# Replacements in a nanobody against an archaeal CopG domain protein

The nanobody covers a largely helical surface of its target, where hydrophobic side chains lie among charged ones. The target is a ribbon-helix-helix CopG domain-containing protein from Archaea, possibly a single domain of it. All structures and binding outcomes here are computed, and none is measured.

Target sequence: MTTEMITFKLEDTFLKDVDSVVKNQGFHSRTEFIRNALREKVEEAKLKEAMIQIAKLKGSSNNNTSDKKLEEIRNKVFEEFEKNLK

Starting nanobody: QVQLVESGGGLVQAGDSLRLSCAASGRTGSLYVMGWFRQAPGKERERVASIIKIDGATDYADSVKGRFTISRDNAKRTLYLQMNTLKPEDTAVYYCAALDLNGHEYWGQGTQVTVSS

The two are predicted to dock like this:
């Protein structure tokens, strides 16, 4: 497992908003909040992609590879639903 | 904003059937998965059944497989849970829940189901 550093700039007024959220929601640091926000956004994008894949595959010719992939994507959706709502 | 309202709960005898309904209103177009959760007294909330909006695929908790059926009526924007062969251990508050494509969670207020022996 490796980590890499990234840097970016934010406008001062937006950064004040970020700091307010960090304090009000009990995050330990800006870094913790940012990591959480990025993780959530990435998970959200993956879920949208999963829905697109389900839409593409639901009318596919029935073969072993397509059926297996469709079931894997469906199971990921069900797991995210249970996890996100508990 | 999405609003979920459950109905159909009540007191029944073991072996009876009930059908729960969940009416969805508001901006429901981005909902992609819906389901039912339940919470029994002194227990953690658990998933009962789920349905994917786009293709109708379903999943069930092992404890309700073969007895409960989740379904959805697109035109009415209503989610159903048909509960057959009810047991005392099915006693719980049942919640309708949904997740949208932006990761927002929606919950109903819950409906009580009580199954007496």
């Amino acid at each position: 497992m490796t980590t890499e550093m990234i840097t970016f700039k934010l406008e001062d007024t937006f950064l004040k908003d970020v700091d307010s959220v960090v304090k009000n929601q009990g995050f330990h640091s800006r870094t913790e909040f940012i990591r959480n926000a990025l993780r959530e956004k990435v998970e959200e994008a993956k879920l949208k992609e999963a829905m697109i894949q389900i839409a593409k595959l639901k009318g596919s010719s029935n073969n072993n590879t397509s059926d297996k992939k469709l079931e894997e994507i469906r199971n990921k959706v069900f797991e995210e639903f249970e996890k996100n709502l508990k | 904003q999405v609003q979920l309202v459950e109905s159909g709960g009540g007191l029944v005898q073991a072996g009876d059937s009930l059908r729960l309904s969940c009416a969805a209103s508001g901006r429901t177009g981005s909902l992609y998965v819906m389901g039912w959760f339940r919470q029994a007294p002194g227990k953690e909330r658990e998933r009962v059944a789920s349905i994917i909006k786009i293709d109708g695929a379903t999943d069930y908790a092992d404890s309700v497989k073969g007895r409960f059926t989740i379904s959805r009526d697109n035109a009415k924007r209503t989610l159903y849970l048909q509960m057959n062969t009810l047991k005392p251990e099915d006693t719980a508050v049942y919640y309708c829940a949904a997740l949208d494509l932006n990761g927002h969670e929606y919950w109903g207020q819950g409906t009580q189901v009580t199954v007496s022996s």

Numbering is sequential along each chain and follows no antibody scheme. At the start, the binder's CDR1 and CDR3 loops share target M51 and F81, CDR2 covers target I54, K58, R74 and F78, and the framework meets target F81, E82 and L85. Each step makes replacements in the best binder so far, called the parent, and is compared with it.

## Step 1: L101→Y

L101→Y in CDR3 is predicted to be tolerated, without a gain. Tyrosine lies against target K48 and M51 just as leucine does, so the larger ring seems to fit without finding a new partner. The parent is kept.

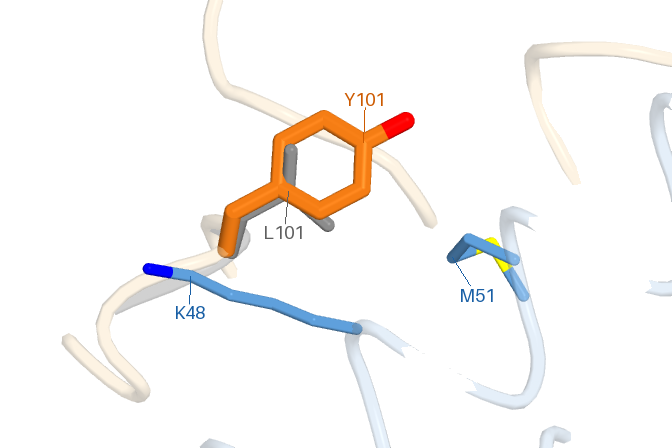
L101→Y beside target K48 and M51, with the old side chain gray, the new one orange and target residues blue. Only one of the repeated predictions is pictured each time, with dashes for its possible hydrogen bonds; some don't hold up in repeat predictions, and the text doesn't count them.

## Step 2: I52→S and E105→L

The pair I52→S and E105→L underperforms in silico and is dropped. In the parent, CDR2 I52 contacts target I54, R74, V77 and F78, while CDR3 E105 touches target L85. The variant cannot be placed reliably. Small, polar serine may cover the hydrophobic patch poorly, but either replacement could be responsible.

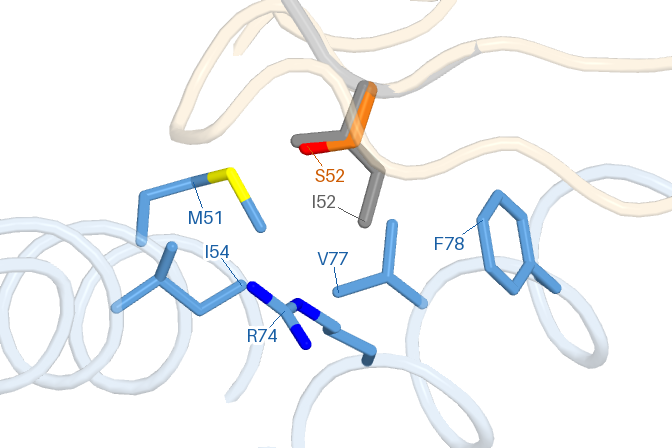
I52→S laid onto the parent's pose, with target M51, I54, R74, V77 and F78.

## Step 3: S50→M

S50→M in CDR2 comes out level in the prediction, and the parent stays. Both side chains meet target F78 and F81. Binder V33 gains target F78 while binder E105 loses target L85, changes that may offset each other.

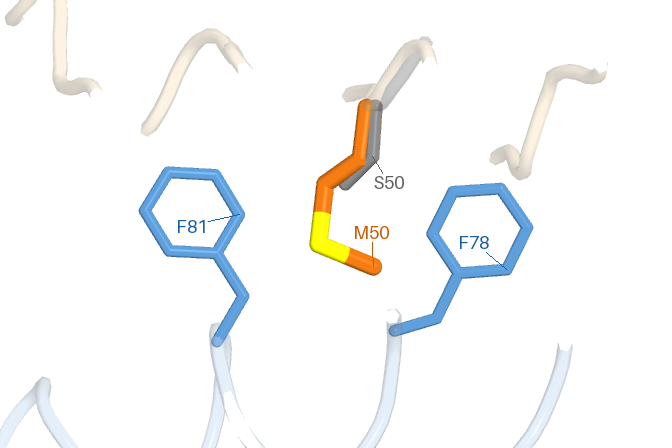
S50→M with target F78 and F81.

## Step 4: I54→E and G103→R

Together, I54→E and G103→R are predicted to boost binding, and the variant becomes the parent. In CDR2, glutamate keeps the contacts with target I54 and A55 and the backbone hydrogen bond to K58, and adds a salt bridge to that lysine.

In CDR3, where glycine has no steady partner, arginine rests against target E43 and E44, forms salt bridges with E43 and E80, and hydrogen bonds to N84. Both replacements supply complementary charge, a likely source of the gain, though their shares cannot be separated.

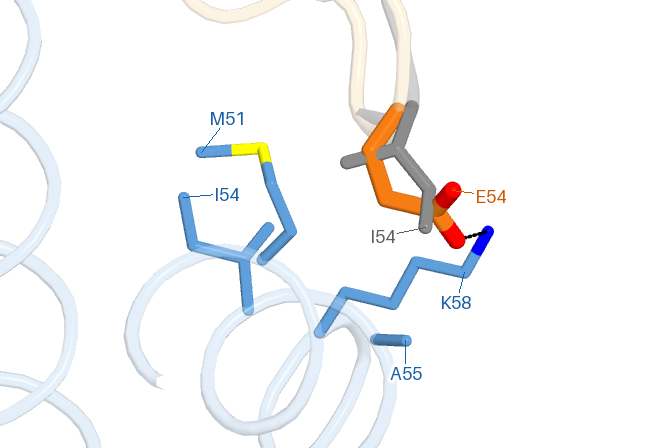
Binder I54→E with target M51, I54, A55 and K58.

## Step 5: G35→W and E105→Q

Combining G35→W with E105→Q is predicted to be severely damaging, so neither is kept. In the parent, CDR1 G35 grazes target F81 and binder E105 contacts target L85. No dependable model of the new complex emerges. Tryptophan may be too large for a site that holds glycine, although the glutamine could also contribute.

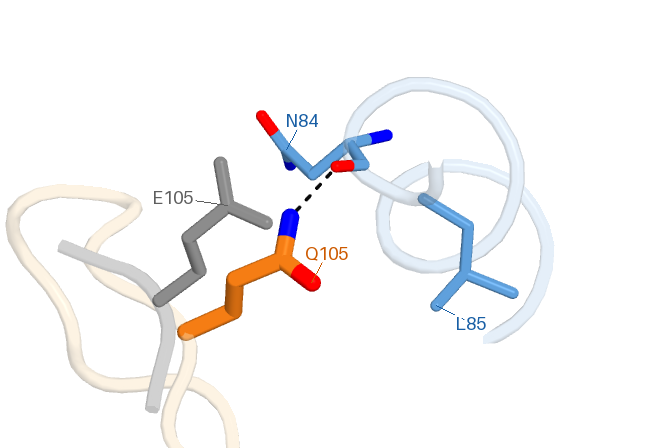
E105→Q near target N84 and L85.

## Step 6: E54→I and A57→D

With E54→I and A57→D in CDR2, the design comes out behind in the prediction and is set aside. Its position on the target is uncertain. Isoleucine cannot keep the parent's salt bridge to target K58. Binder A57 lies against target R74, where aspartate might be expected to pair, yet the combination brings no net benefit.

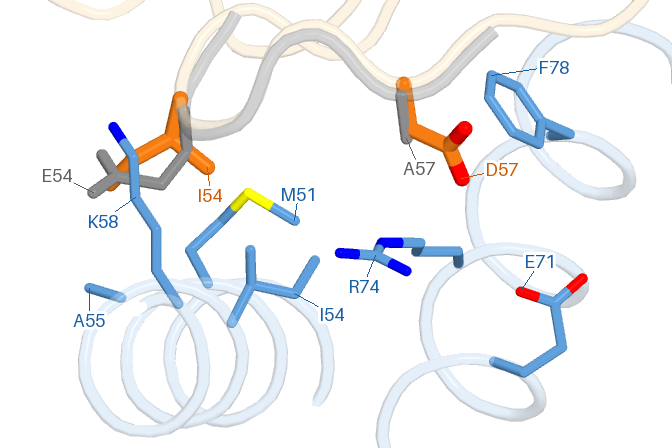
E54→I and A57→D with target residues including I54, K58, E71 and R74.

## Step 7: V33→Y and R103→Q

V33→Y with R103→Q underperforms by a wide margin in silico, and the parent stands. The variant has no trustworthy pose. Tyrosine may crowd target V77 and F81, where the CDR1 valine sits, while neutral glutamine cannot reproduce the arginine's salt bridges to target E43 and E80.

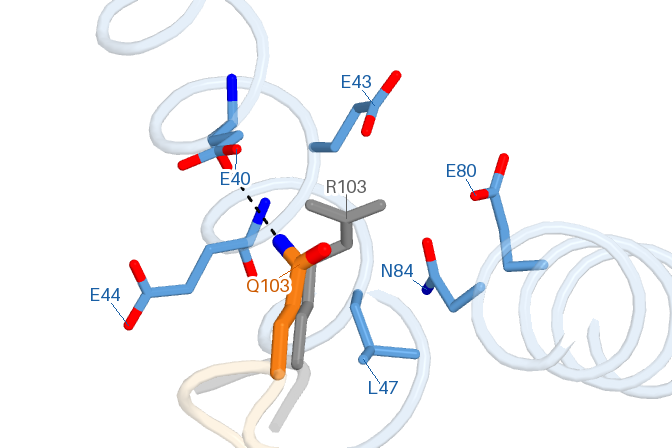
R103→Q among target E40, E43, E44, L47, E80 and N84.

## Step 8: E54→I and A57→S

Pairing E54→I with A57→S is predicted to diminish binding, and both are discarded. Serine retains alanine's contact with target R74 and adds a hydrogen bond. Isoleucine keeps the packing and backbone hydrogen bond but loses the salt bridge to target K58. Steps 6 and 8 share this reversion, which suggests that the glutamate matters, though both also alter binder A57.

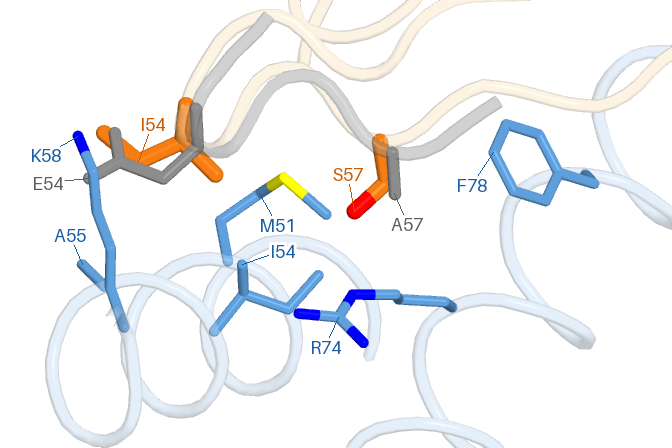
E54→I and A57→S with target I54, A55, K58 and R74.

## Step 9: A57→H and L101→F

The variant carrying A57→H and L101→F falls behind in the prediction and is not retained. Histidine adds a hydrogen bond to target R74, and phenylalanine keeps leucine's contacts with target L47, K48 and M51. Binder Y32 gains a hydrogen bond to target E80, but binder I52 loses target I54. That lost packing may outweigh the new polar contacts.

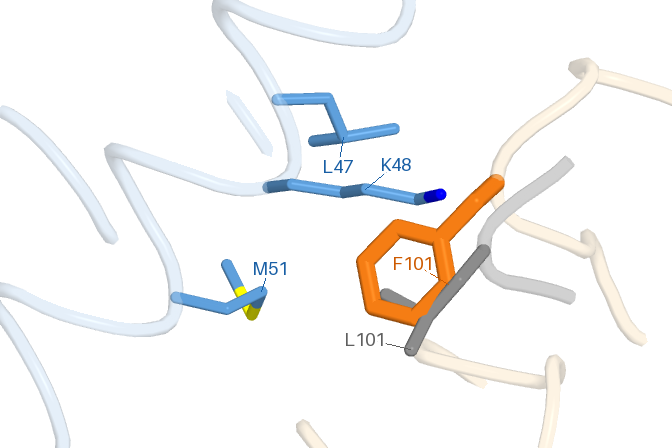
L101→F against target L47, K48 and M51.

## Step 10: Y32→D and D55→Q

Y32→D and D55→Q together are predicted to diminish binding sharply, leaving the parent in place. The complex is not modelled with confidence. Aspartate would put a charge where the CDR1 tyrosine covers the hydrophobic target residues L47, M51 and V77, and glutamine would forfeit the CDR2 salt bridge to target R74.

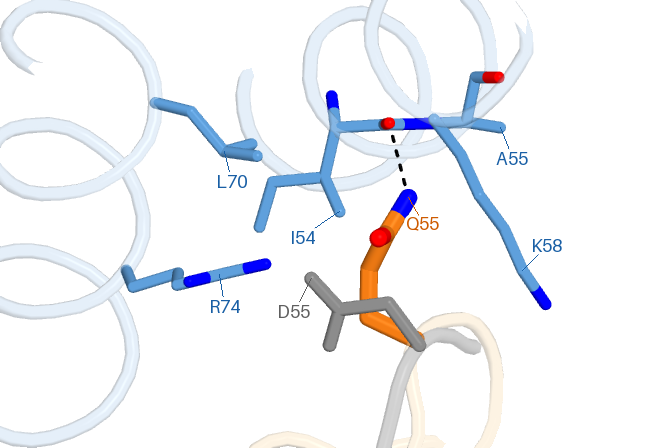
D55→Q near target I54, A55, K58, L70 and R74.

## Step 11: Y32→I

Y32→I outperforms the parent in silico and is carried forward. Isoleucine keeps target L47 and M51 but gives up V77, and binder R103 now reaches target L47. The gain belongs to this single replacement, perhaps because a compact aliphatic side chain fits the leucine and methionine better than a bulky phenol.

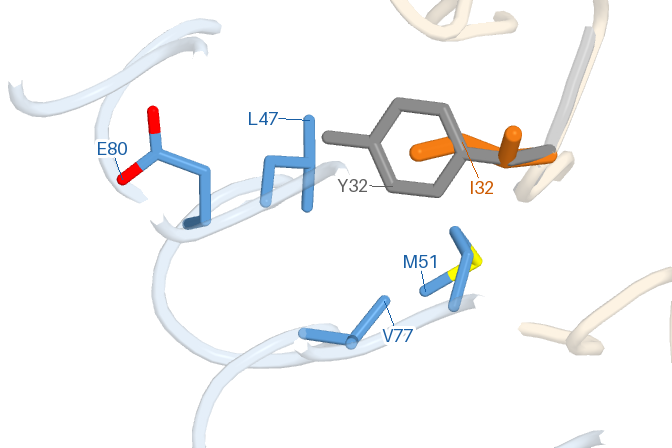
Y32→I with target L47, M51, V77 and E80.

## Step 12: M34→Y and D55→V

M34→Y plus D55→V comes out far behind in the prediction and is dropped. CDR1 position 34 only brushes target F81 with either side chain. Valine still touches target I54 and K58, but the salt bridge to R74 is gone.

Binder I52 and E54 also lose target I54, and E54 loses target A55. New contacts from binder A57 to target F78 and binder N102 to target K48 do not compensate. A loosened CDR2 is a plausible cause, although the tyrosine may share the blame.

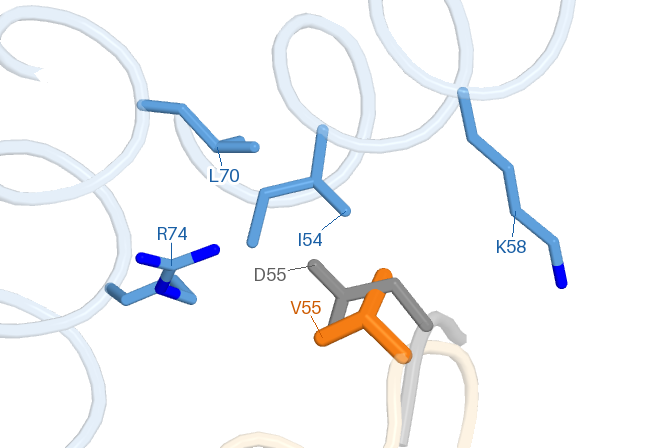
D55→V beside target I54, K58, L70 and R74.

## Step 13: I32→V and A97→Y

The combination of I32→V and A97→Y is predicted to be highly damaging, and the parent remains. There, binder I32 contacts target L47 and M51, and CDR3 A97 sits against target F81. The variant yields no reliable pose. Tyrosine is much the larger change and may not fit beside that phenylalanine, but this step does not isolate it.

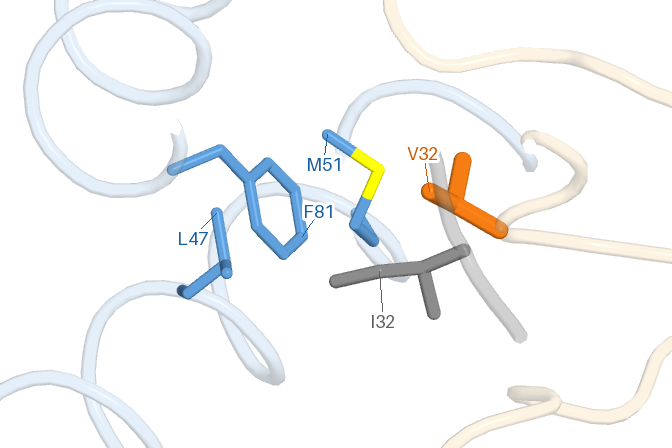
I32→V with target L47, M51 and F81.

## Step 14: L99→P

L99→P in CDR3 underperforms heavily in silico and is rejected. Proline still touches target F81, yet binder V33, A97 and L101 lose target V77, F81 and M51, respectively. Proline restricts the backbone and lacks an amide hydrogen, so it may distort the loop.

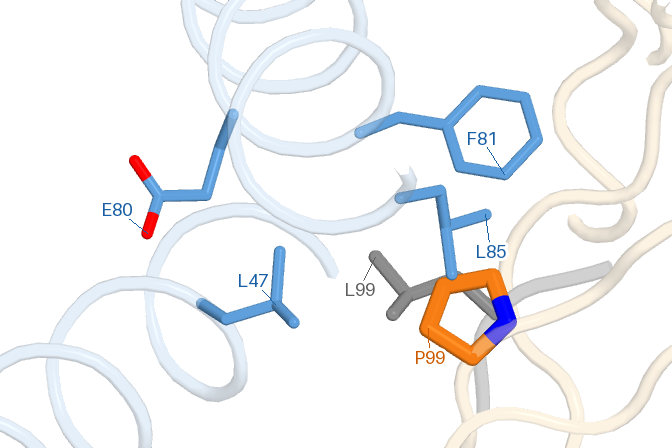
L99→P among target L47, E80, F81 and L85.

## Step 15: L99→I and L101→E

L99→I with L101→E is predicted to be tolerated but does not displace the parent. Isoleucine keeps target F81. Glutamate gives up leucine's packing against target K48 and M51 and only skims E44 and K48, while binder N102 gains a hydrogen bond to that lysine.

Binder V33 and A97 lose the same contacts as in step 14. Those losses therefore seem insufficient to explain the proline result, which points again to the backbone.

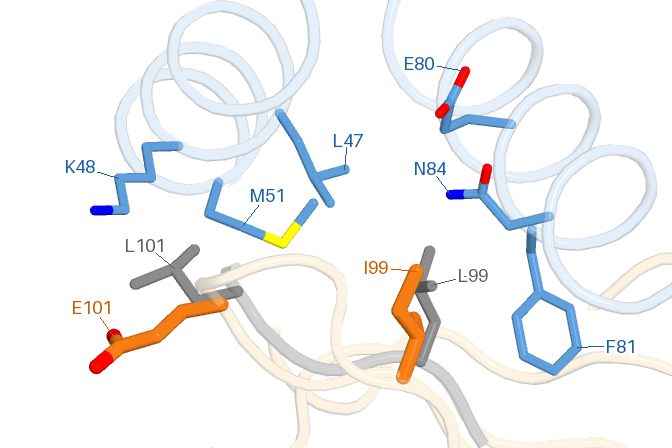
L99→I and L101→E with target L47, K48, M51 and F81.

## Step 16: I32→V and D59→I

I32→V together with D59→I is predicted to be advantageous, and both enter the parent. Valine keeps target L47 and M51, and in CDR2 isoleucine takes aspartate's place against target F78. Binder V33, F37 and L99 gain target F78, E82 and L47, respectively.

A nonpolar side chain plausibly suits the aromatic ring better than a carboxylate, but neither replacement is tested alone. Valine's acceptance here suggests that A97→Y is the main problem in step 13.

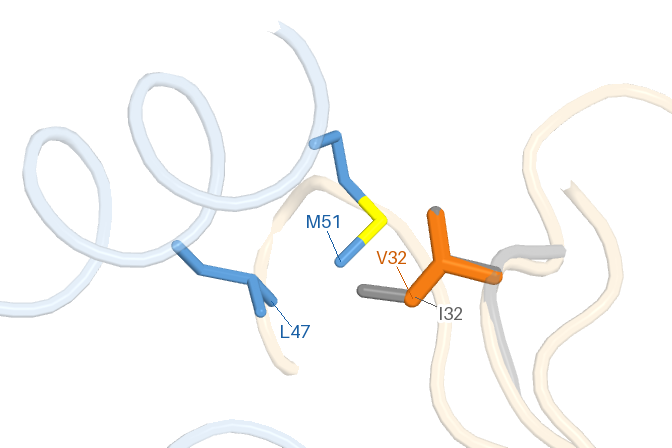
I32→V against target L47 and M51.

## Step 17: G35→Y

G35→Y is predicted to diminish binding greatly, so glycine stays. The parent's glycine makes only glancing contact with target F81, and the variant has no credible placement. Taken with step 5, this suggests that the position lacks room for an aromatic ring.

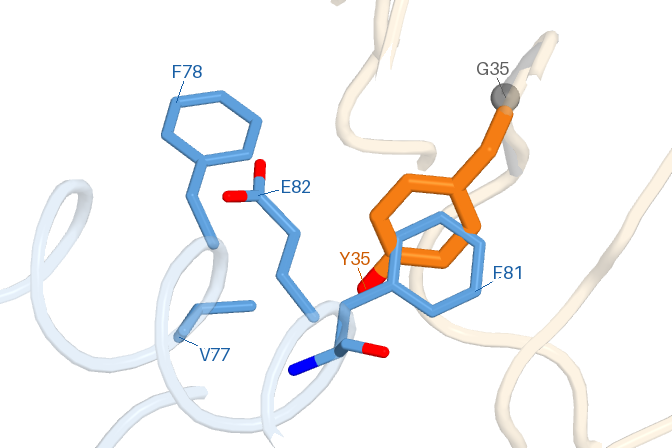
G35→Y laid onto the parent's pose, with target V77, F78, F81 and E82.

## Step 18: I52→V and E54→L

The design with I52→V and E54→L underperforms in silico and is not adopted. Valine retains target F78 but loses I54, R74 and V77. Leucine keeps target I54 and A55 but loses every link to K58. Binder E105 gains target N84, while binder L99 loses target L47. Both the thinner packing and the missing charge pair probably count against the variant.

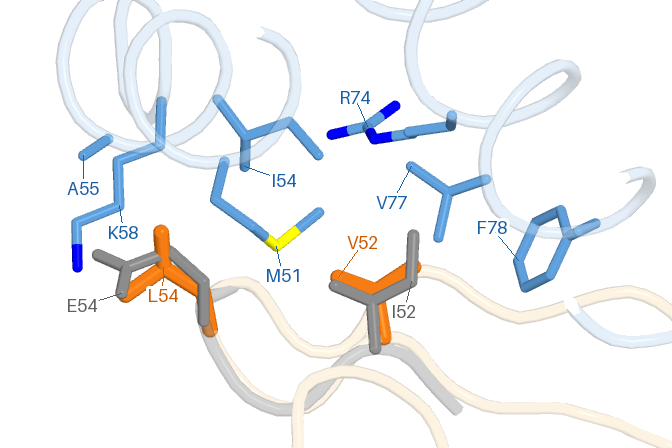
I52→V and E54→L with target I54, A55, K58, R74, V77 and F78.

## The resulting design

The best design is the parent from step 16, which differs from the start by Y32→V, I54→E, D59→I and G103→R. It comes out far ahead of the starting nanobody in the prediction, and its interface is modelled with moderate confidence.

Final nanobody: QVQLVESGGGLVQAGDSLRLSCAASGRTGSLVVMGWFRQAPGKERERVASIIKEDGATIYADSVKGRFTISRDNAKRTLYLQMNTLKPEDTAVYYCAALDLNRHEYWGQGTQVTVSS

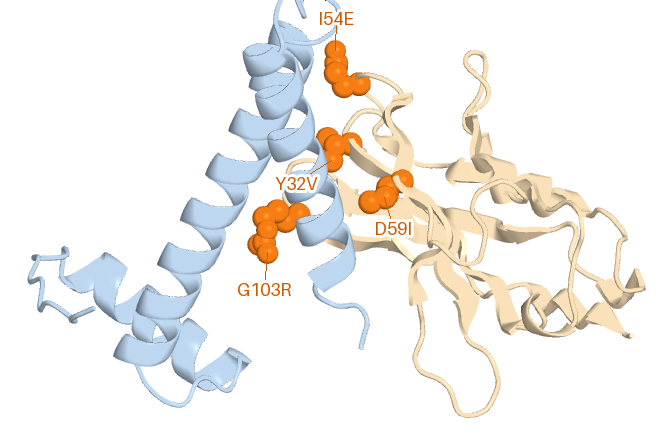
The final complex, with the target pale blue, the binder pale orange and side chains that differ from the start as orange spheres.

## What the target wants from a binder

The predictions favor a hydrophobic core built mainly from aliphatic side chains. Binder position 32 suits valine or isoleucine against target L47 and M51. Binder V33, I52 and I59 cover the patch around target V77 and F78, while binder F37, A97, L99 and W107 cover target F81 and L85.

Around this core, the predictions favor complementary charges: binder E54 with target K58, binder D55 with target R74, and binder R103 among target E40, E43 and E80. The evidence for each comes from paired replacements. Binder R47 also pairs with target E82, but is never varied.

Binder positions 50 and 101 allow some variation. The predictions disfavor aromatic bulk at 35 and probably 97, and proline at 99. Designs that shorten I52 or remove the charge at 54, 55 or 103 also fall behind, even in cases where new hydrogen bonds appear elsewhere.